Interviewer: A histidine on a target strand meets three binder residues at once. The target is a halobacterial output domain-containing protein from Halobacteriales, possibly just one domain of it, and the binder is a nanobody.

The target sequence: MNGELVVEYDEEFDRHVVEFDADDDRSTSEVVVYAVSEVSGEEPTTLRPLGTVIDPDALDTIFDRCPDDDRGDAHISFEYEGYEVTVFSHGRLTITESRT

The starting nanobody: EVQLVESGGGLVQPGGSLRLSCAASGRTFSDLNMAWFRQAPGQEREFVAGISYNGNVYLYADSVRGRFTNSRDNSKNTLYLQMNSLRAEDTAVYYCAADGRRPSTPRNGPSDMDYWGQGTLVTVSS

Structure prediction before any mutation:
């Protein structure tokens, strides 16, 4: 189901980029799994559970802070399925192959 | 009970680099999520960078993106902050902090931290 989620490839920086809206019905953790599935060519059910590398509830809420608390402009990075995944507070994520 | 001691602060020109170190003692370092905070004169303490206990998850303030790199060496019980492309607005006292609860994701609130160092001053001035 990627008709609403667009994974673009940025040749200049050799990375995949996904933009997603705060109004998206998908949680941040769901977007990560679908994006990595798309980049890797593996079905989502064959990937390791995201919870083995990062707490999905923490990831889903880290940028959903109270509006009055001033959403801090921050980004979080972790390795998942051989990729470096970075999630930004502005509804963007990037995927780069990890070099082992 | 954890003791944290920062070092590496100093005076540097804009565009310069510094590497901060934080030596930890008292408890197993690999049990702690670690973070750097900073406080400029007249400002509240602000989050800079965080790293999980096992080094696998990183959290950064966007203001330091591409310029600061947080790292840890669990064999030496040491946390590092490599600061490049320094600017005048980076002038602050930098604090090492530790979260003893070990969530898998670094936290960025000052109240989330159980242990604090004394701070090391970084001054960026021409």
């Amino acid at each position: 189901m990627n008709g609403e989620l667009v994974v673009e490839y940025d040749e200049e920086f050799d990375r995949h980029v996904v933009e997603f809206d705060a109004d998206d019905d998908r949680s941040t953790s769901e977007v990560v799994v679908y994006a990595v599935s798309e980049v890797s060519g593996e079905e989502p059910t064959t990937l390791r559970p995201l919870g083995t590398v990062i707490d999905p509830d923490a990831l889903d809420t880290i940028f959903d802070r109270c509006p009055d608390d001033d959403r801090g402009d921050a980004h979080i990075s972790f390795e998942y399925e051989g990729y470096e995944v970075t999630v930004f507070s502005h509804g963007r994520l990037t995927i780069t192959e990890s070099r082992t | 009970e954890v003791q944290l001691v920062e070092s590496g602060g100093g005076l540097v020109q804009p565009g310069g680099s510094l590497r901060l170190s934080c030596a930890a003692s008292g408890r197993t370092f690999s049990d702690l999520n670690m973070a750097w905070f900073r406080q400029a004169p007249g400002q509240e303490r602000e989050f800079v960078a965080g790293i999980s206990y096992n080094g696998n998850v990183y959290l950064y303030a966007d203001s330091v993106r591409g310029r600061f790199t947080n790292s840890r060496d669990n064999s030496k019980n040491t946390l590092y902050l490599q600061m490049n492309s320094l600017r005048a607005e980076d002038t602050a006292v930098y604090y090492c902090a530790a979260d003893g609860r070990r969530p898998s994701t670094p936290r960025n609130g000052p109240s989330d931290m159980d242990y604090w160092g004394q701070g090391t001053l970084v001054t960026v001035s021409s």

How is that histidine held?

Designer: It is His75, numbering each chain sequentially rather than by an antibody scheme. The binder's framework residues Tyr60, Asp62 and Arg65 gather around it, while CDR2 and CDR3 reach neighbouring residues. The structures here are predictions, and every outcome is inferred from them without measurement.

Interviewer: What happens with N56Y, Y58F and L59I in CDR2, plus N108Q in CDR3?

Designer: Binder Asn56 grazes target residues 77 to 79, Tyr58 pairs backbones with target Ser77, Leu59 rests against target Ile62 and Ile76, and Asn108 brushes target Arg65. The modelled interface deteriorates sharply. No reliable pose emerges, so no single change can be blamed.

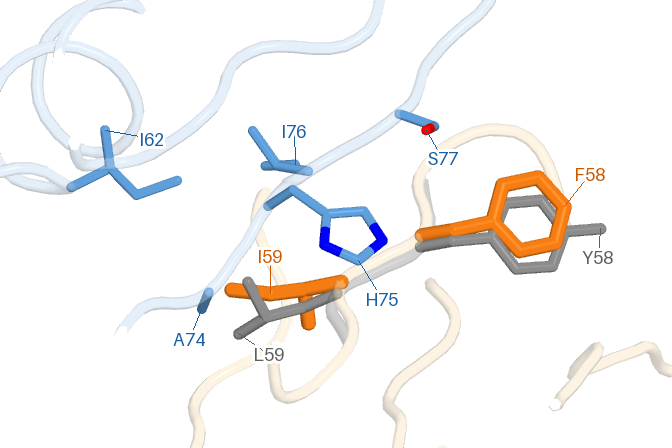
L59I and Y58F near target Ile62, Ile76 and Ser77, with old side chains gray, new ones orange and target residues blue. In every panel, a dashed line is a polar contact in that particular model; the text counts only contacts that most of the models share.

Interviewer: And Y58T, L59F and N108K?

Designer: These replace the binder's partners for target Ser77, the two isoleucines and Arg65. They are expected to hurt badly. The pose becomes uncertain, perhaps because phenylalanine crowds the space leucine fills.

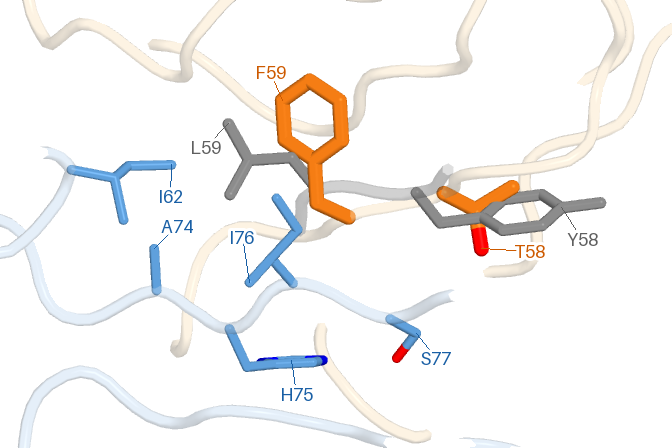
L59F and Y58T, overlaid on the baseline pose, near target Ile62, Ile76 and Ser77.

Interviewer: What about T105V alone?

Designer: Thr105, in CDR3, touches only target Ala58. The modelled interface improves, making this mutant the baseline. Valine reaches target Ile54, Ala58, Ile62 and Ile76, while binder Leu59 trades target Ile62 for Phe63. Swapping a hydroxyl for a methyl preserves the shape and probably suits this greasy patch better.

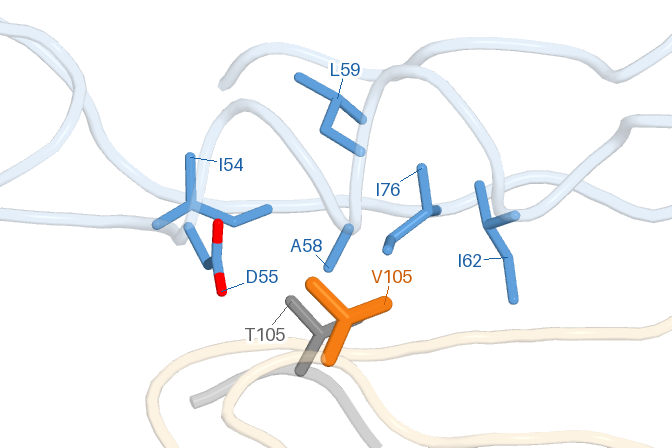
T105V among target Ile54, Ala58, Ile62 and Ile76.

Interviewer: How do V57L, Y58Q, L59R and S104I fare?

Designer: Binder Val57 lies against target Ile54 and Ile76, Tyr58 pairs with target Ser77, Leu59 meets target Phe63 and Ile76, and Ser104 skims target Asp55. A large deterioration follows in the model, with no dependable pose. Placing arginine's charge among hydrophobic residues is one plausible cost.

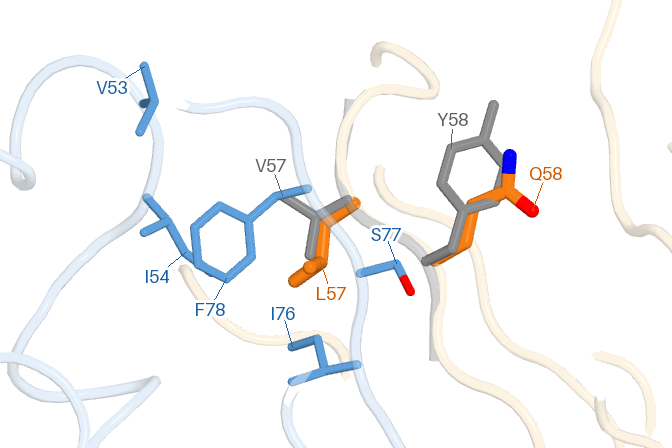
V57L and Y58Q, overlaid on the baseline pose, beside target Ile54, Ile76 and Ser77.

Interviewer: What does N108W do?

Designer: In this baseline, binder Asn108 contacts and hydrogen-bonds to target Arg71. The change is expected to hurt severely. The nanobody has no convincing placement, suggesting that tryptophan is too bulky here.

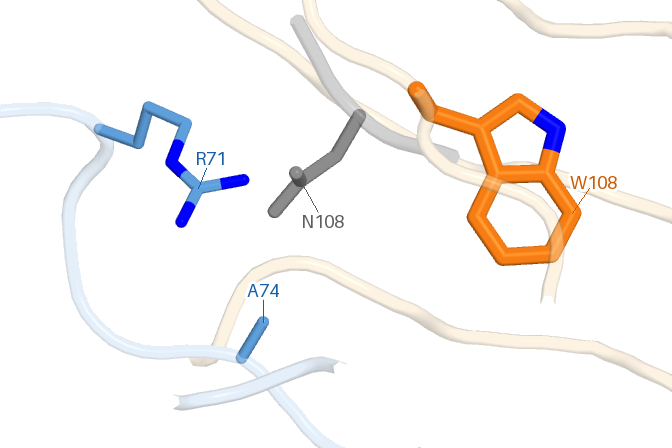
N108W, overlaid on the baseline pose, near target Arg71 and Ala74.

Interviewer: And R102P, N108L and G109Y, all in CDR3?

Designer: Binder Arg102 has no lasting contact, Asn108 has that bond to target Arg71, and Gly109 just brushes the same arginine. Together they improve the modelled interface and are carried forward. Pro102 stays clear, but Leu108 settles against target Ile62 and Phe63. Tyr109 lies along target Arg65 and hydrogen-bonds to its backbone and that of Cys66. Binder Leu59 regains target Ile62, and binder Asp112 forms a salt bridge with target Arg65. Wider hydrophobic coverage may explain the gain, though the credit belongs to the set.

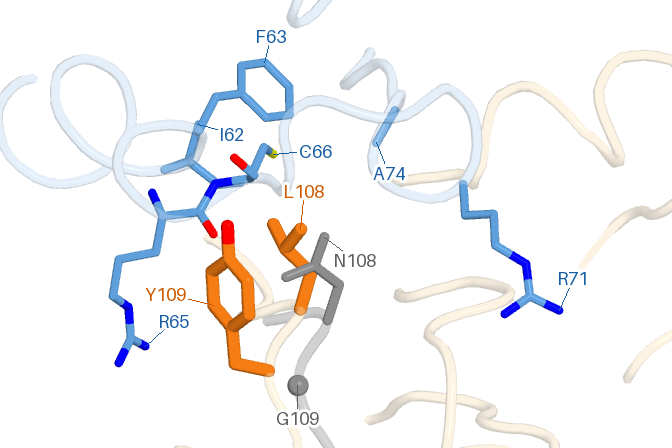
N108L and G109Y near target Ile62, Phe63, Arg65 and Cys66.

Interviewer: Take L59F, S104K and Y109Q.

Designer: Binder Leu59 now touches target Ile62, Phe63 and Ile76, Ser104 bonds to the backbone of target Asp55, and Tyr109 holds target Arg65 and Cys66. The modelled interface deteriorates greatly. Without a trustworthy pose, crowding by Phe59 remains only a suspicion.

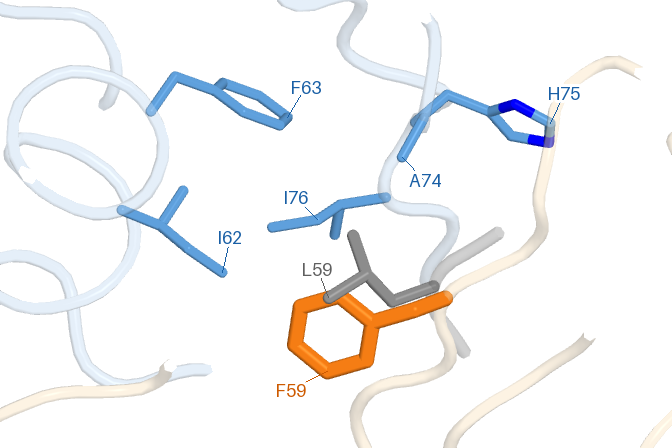
L59F beside target Ile62, Phe63 and Ile76.

Interviewer: What comes of V57I, L59Q and D112Y?

Designer: Binder Val57 and Leu59 cover the hydrophobic patch around target Ile76, and Asp112 makes the salt bridge. This mutant is expected to hurt a great deal. Its placement is unresolved, though polar glutamine seems a poor substitute for leucine on that patch.

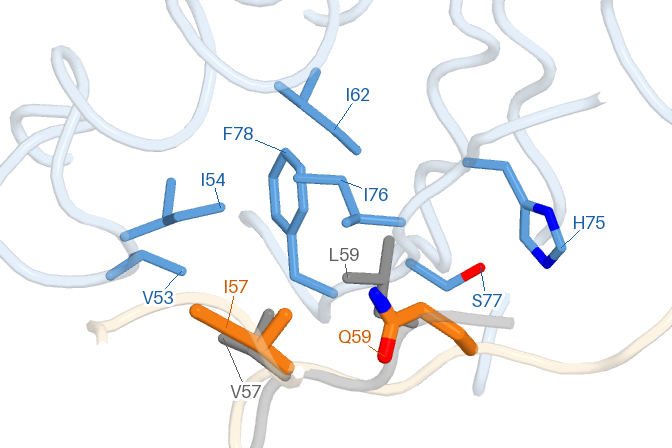
V57I and L59Q near target Ile54, Ile62 and Ile76.

Interviewer: Suppose V105T, L108N and Y109G restore the starting residues.

Designer: Binder Val105 touches target Ile54, Ala58 and Ile62, Leu108 touches target Ile62 and Phe63, and Tyr109 holds target Arg65 and Cys66. Reverting them is expected to hurt. Thr105 keeps only target Ala58, Asn108 returns to target Arg71, Gly109 hardly reaches it, and the salt bridge disappears. Binder Pro102 remains, so it apparently cannot sustain the gains alone.

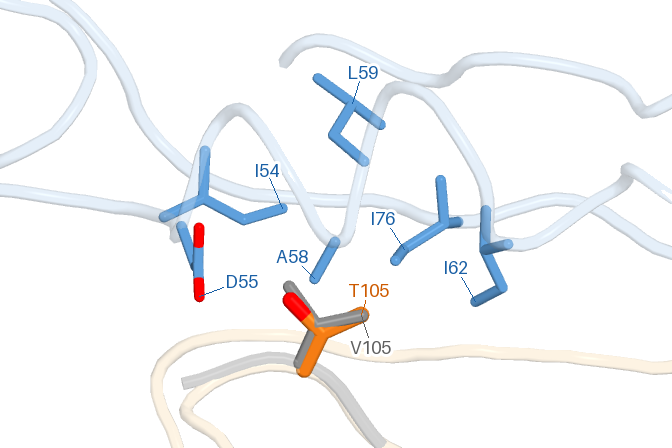
V105T near target Ile54, Ala58 and Ile62.

Interviewer: How about Y58W, S104D, P106I and Y109R?

Designer: Binder Tyr58 lies against target Ser77, pairing backbones, and also bonds to target Glu84. Ser104 bonds to target Asp55, Pro106 grazes target Ile62, and Tyr109 holds target Arg65. The modelled interface deteriorates heavily. No pose is credible. Like charges might contribute, with binder Asp104 near target Asp55 and binder Arg109 near target Arg65.

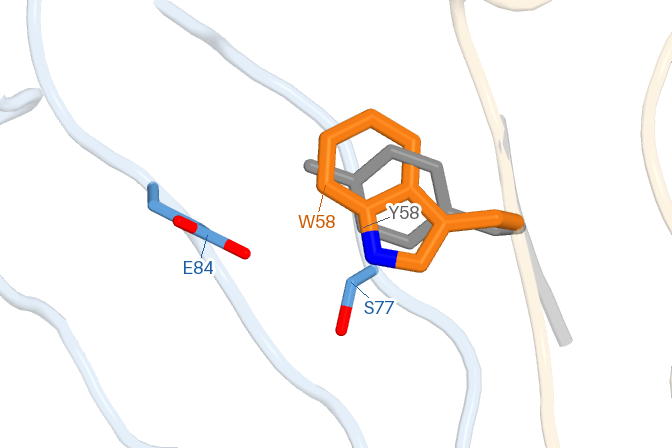
Y58W, overlaid on the baseline pose, beside target Ser77 and Glu84.

Interviewer: And G100P by itself?

Designer: Gly100, in CDR3, makes no consistent target contact. The modelled interface is essentially unchanged, so the baseline stands. Proline makes none either, and the loop seems to tolerate its stiffness.

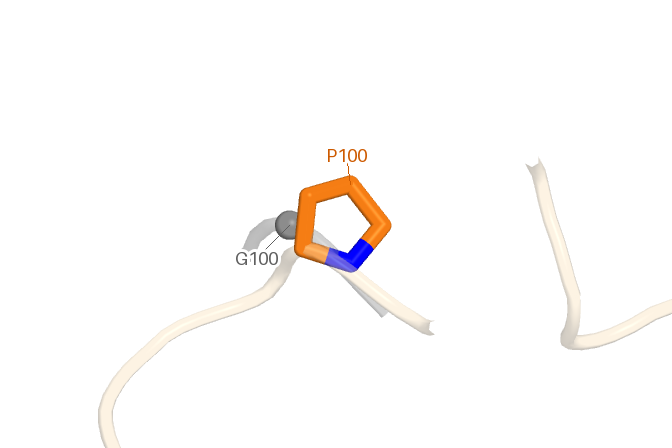
G100P, with no target residue close enough to draw.

Interviewer: What about S104R?

Designer: Binder Ser104 hydrogen-bonds to the backbone of target Asp55. The change is expected neither to help nor to hurt, and is not kept. Arginine finds no stable partner, and binder Val105 loses target Ile62, so both lost contacts appear dispensable here.

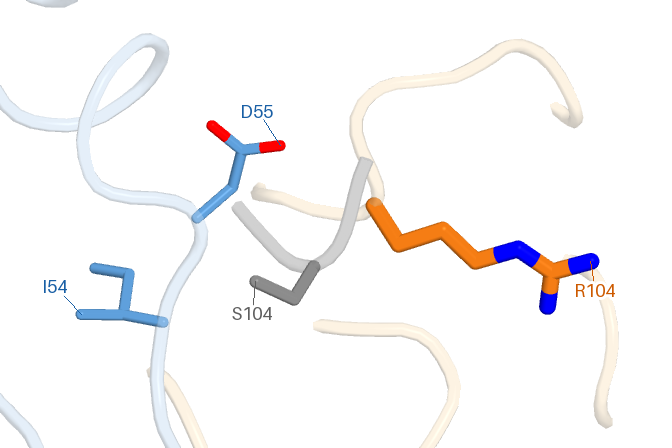
S104R near target Ile54 and Asp55.

Interviewer: What follows from Y58L, S104K, V105Y and L108W?

Designer: Binder Tyr58 engages target Ser77 and Glu84, Ser104 engages target Asp55, and Val105 and Leu108 share the hydrophobic patch. The modelled interface deteriorates markedly. The pose shifts, with Tyr105 moving to target Asp57, Ala58 and Thr61, and Trp108 only skimming target Arg71. Leu58 loses the backbone pairing, Lys104 has no partner, and binder Leu59 leaves target Ile76. The two large rings probably push the nanobody out of position.

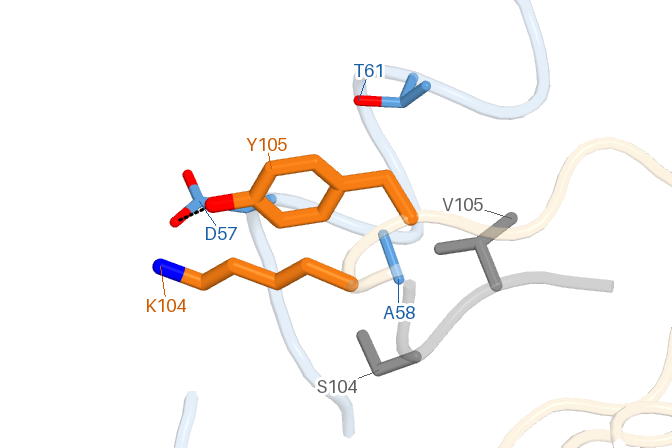
V105Y and S104K near target Asp57, Ala58 and Thr61, with the old binder overlaid on the new pose.

Interviewer: And L59N, Y109F, S111G and D112Q?

Designer: Binder Leu59 covers target Ile62, Phe63 and Ile76, while Tyr109, Asp112 and, faintly, Ser111 meet target Arg65. These changes are expected to hurt substantially. Asn59 bonds to the backbone of target His75 instead, and the other three lose contact. Binder Tyr60 and Asp62 also lose their backbone pairing with target His75 and Asp73. Removing the hydrophobic anchor may unsettle the neighbouring strand.

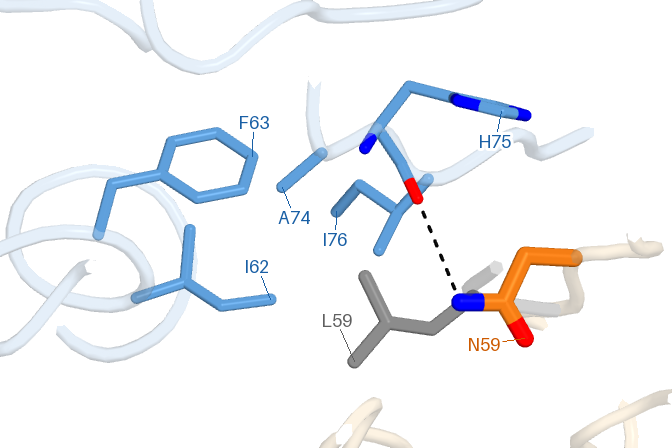
L59N near target Ile62, Phe63, His75 and Ile76.

Interviewer: What does P106L do alone?

Designer: Pro106, in CDR3, only brushes target Ile62. The modelled interface deteriorates drastically, leaving no reliable pose. So faint a contact cannot explain that, but proline may shape the loop that presents binder Val105 and Leu108.

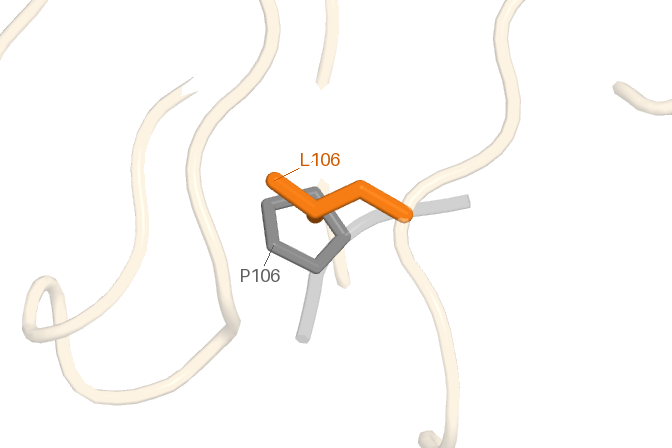
P106L, with no target residue near enough to show.

Interviewer: How do Y53G, Y58Q, G100P and M113Y fare?

Designer: Of the binder's Tyr53, Tyr58, Gly100 and Met113, only Tyr58 steadily touches the target, at Ser77 and Glu84. The combination is expected to help and becomes the baseline. Gln58 keeps just the backbone pairing with target Ser77, the others stay clear, and binder Val105 loses target Ile54 and Ile62. The contacts do not explain the improvement.

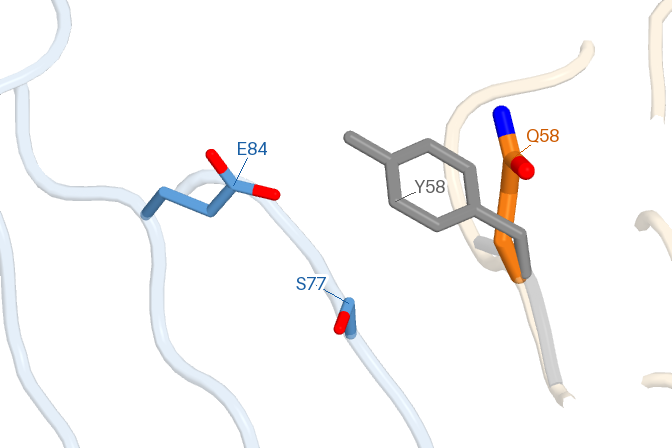
Y58Q beside target Ser77 and Glu84.

Interviewer: And N56G, Y109K, S111K and D112M?

Designer: Binder Asn56 grazes target residues 77 to 79, Ser111 has no steady partner, and Tyr109 and Asp112 engage target Arg65. The modelled interface holds about level, and the baseline stays. Gly56 grazes the same residues, Lys109 skims target Cys66 and Asp69, and Lys111 and Met112 make no lasting contact. The grip on target Arg65, salt bridge included, therefore seems optional in this background.

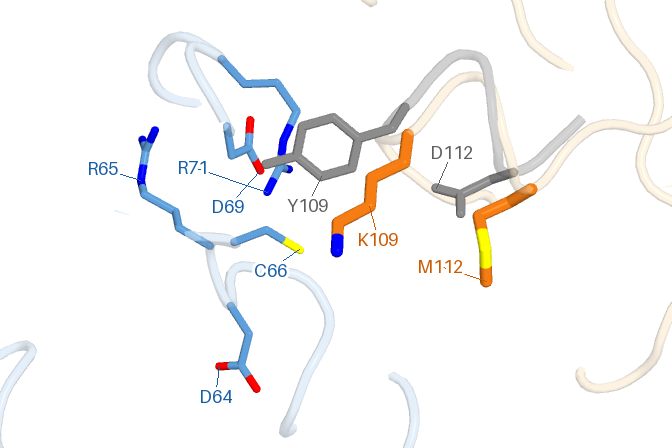
Y109K and D112M near target Arg65, Cys66 and Asp69.

Interviewer: Which design comes out best overall?

Designer: The one carrying Y53G, Y58Q, G100P, R102P, T105V, N108L, G109Y and M113Y. Its modelled interface is confident and greatly improved over the start.

Its sequence: EVQLVESGGGLVQPGGSLRLSCAASGRTFSDLNMAWFRQAPGQEREFVAGISGNGNVQLYADSVRGRFTNSRDNSKNTLYLQMNSLRAEDTAVYYCAADPRPPSVPRLYPSDYDYWGQGTLVTVSS

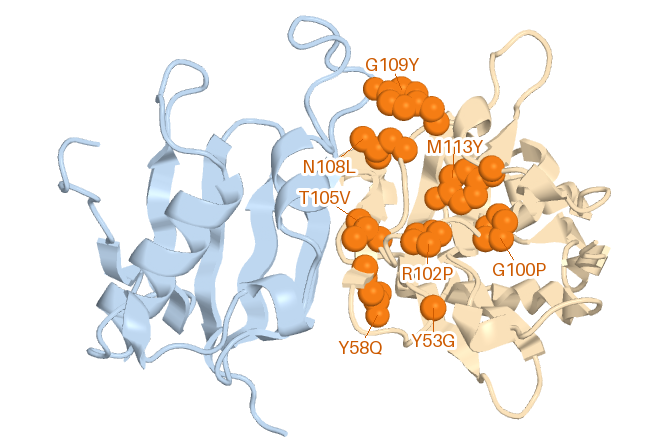
The final complex, with the target pale blue, the binder pale orange and side chains that differ from the start as orange spheres.

Interviewer: What does this target want from a binder?

Designer: The predictions favor backbone pairing along its strand, beside compact hydrophobic side chains. Binder positions 58, 60 and 62 pair with target Ser77, His75 and Asp73, and binder Arg65 rests against target His75 and Phe88. Position 58 works through its backbone, with either tyrosine or glutamine.

Binder Val57, Leu59, Val105 and Leu108 cover the patch formed by target Ile54, Ala58, Ile62, Phe63 and Ile76. Valine over threonine at 105 is the one gain shown in isolation. Every mutant replacing Leu59 fares far worse, although each carries other changes too. Binder Tyr109 and Asp112 suit target Arg65 but appear replaceable, as does binder Ser104.

The predictions favor keeping binder Pro106, and avoiding tryptophan at 108 and, less certainly, large rings at 59 or 105 and polar residues at 59.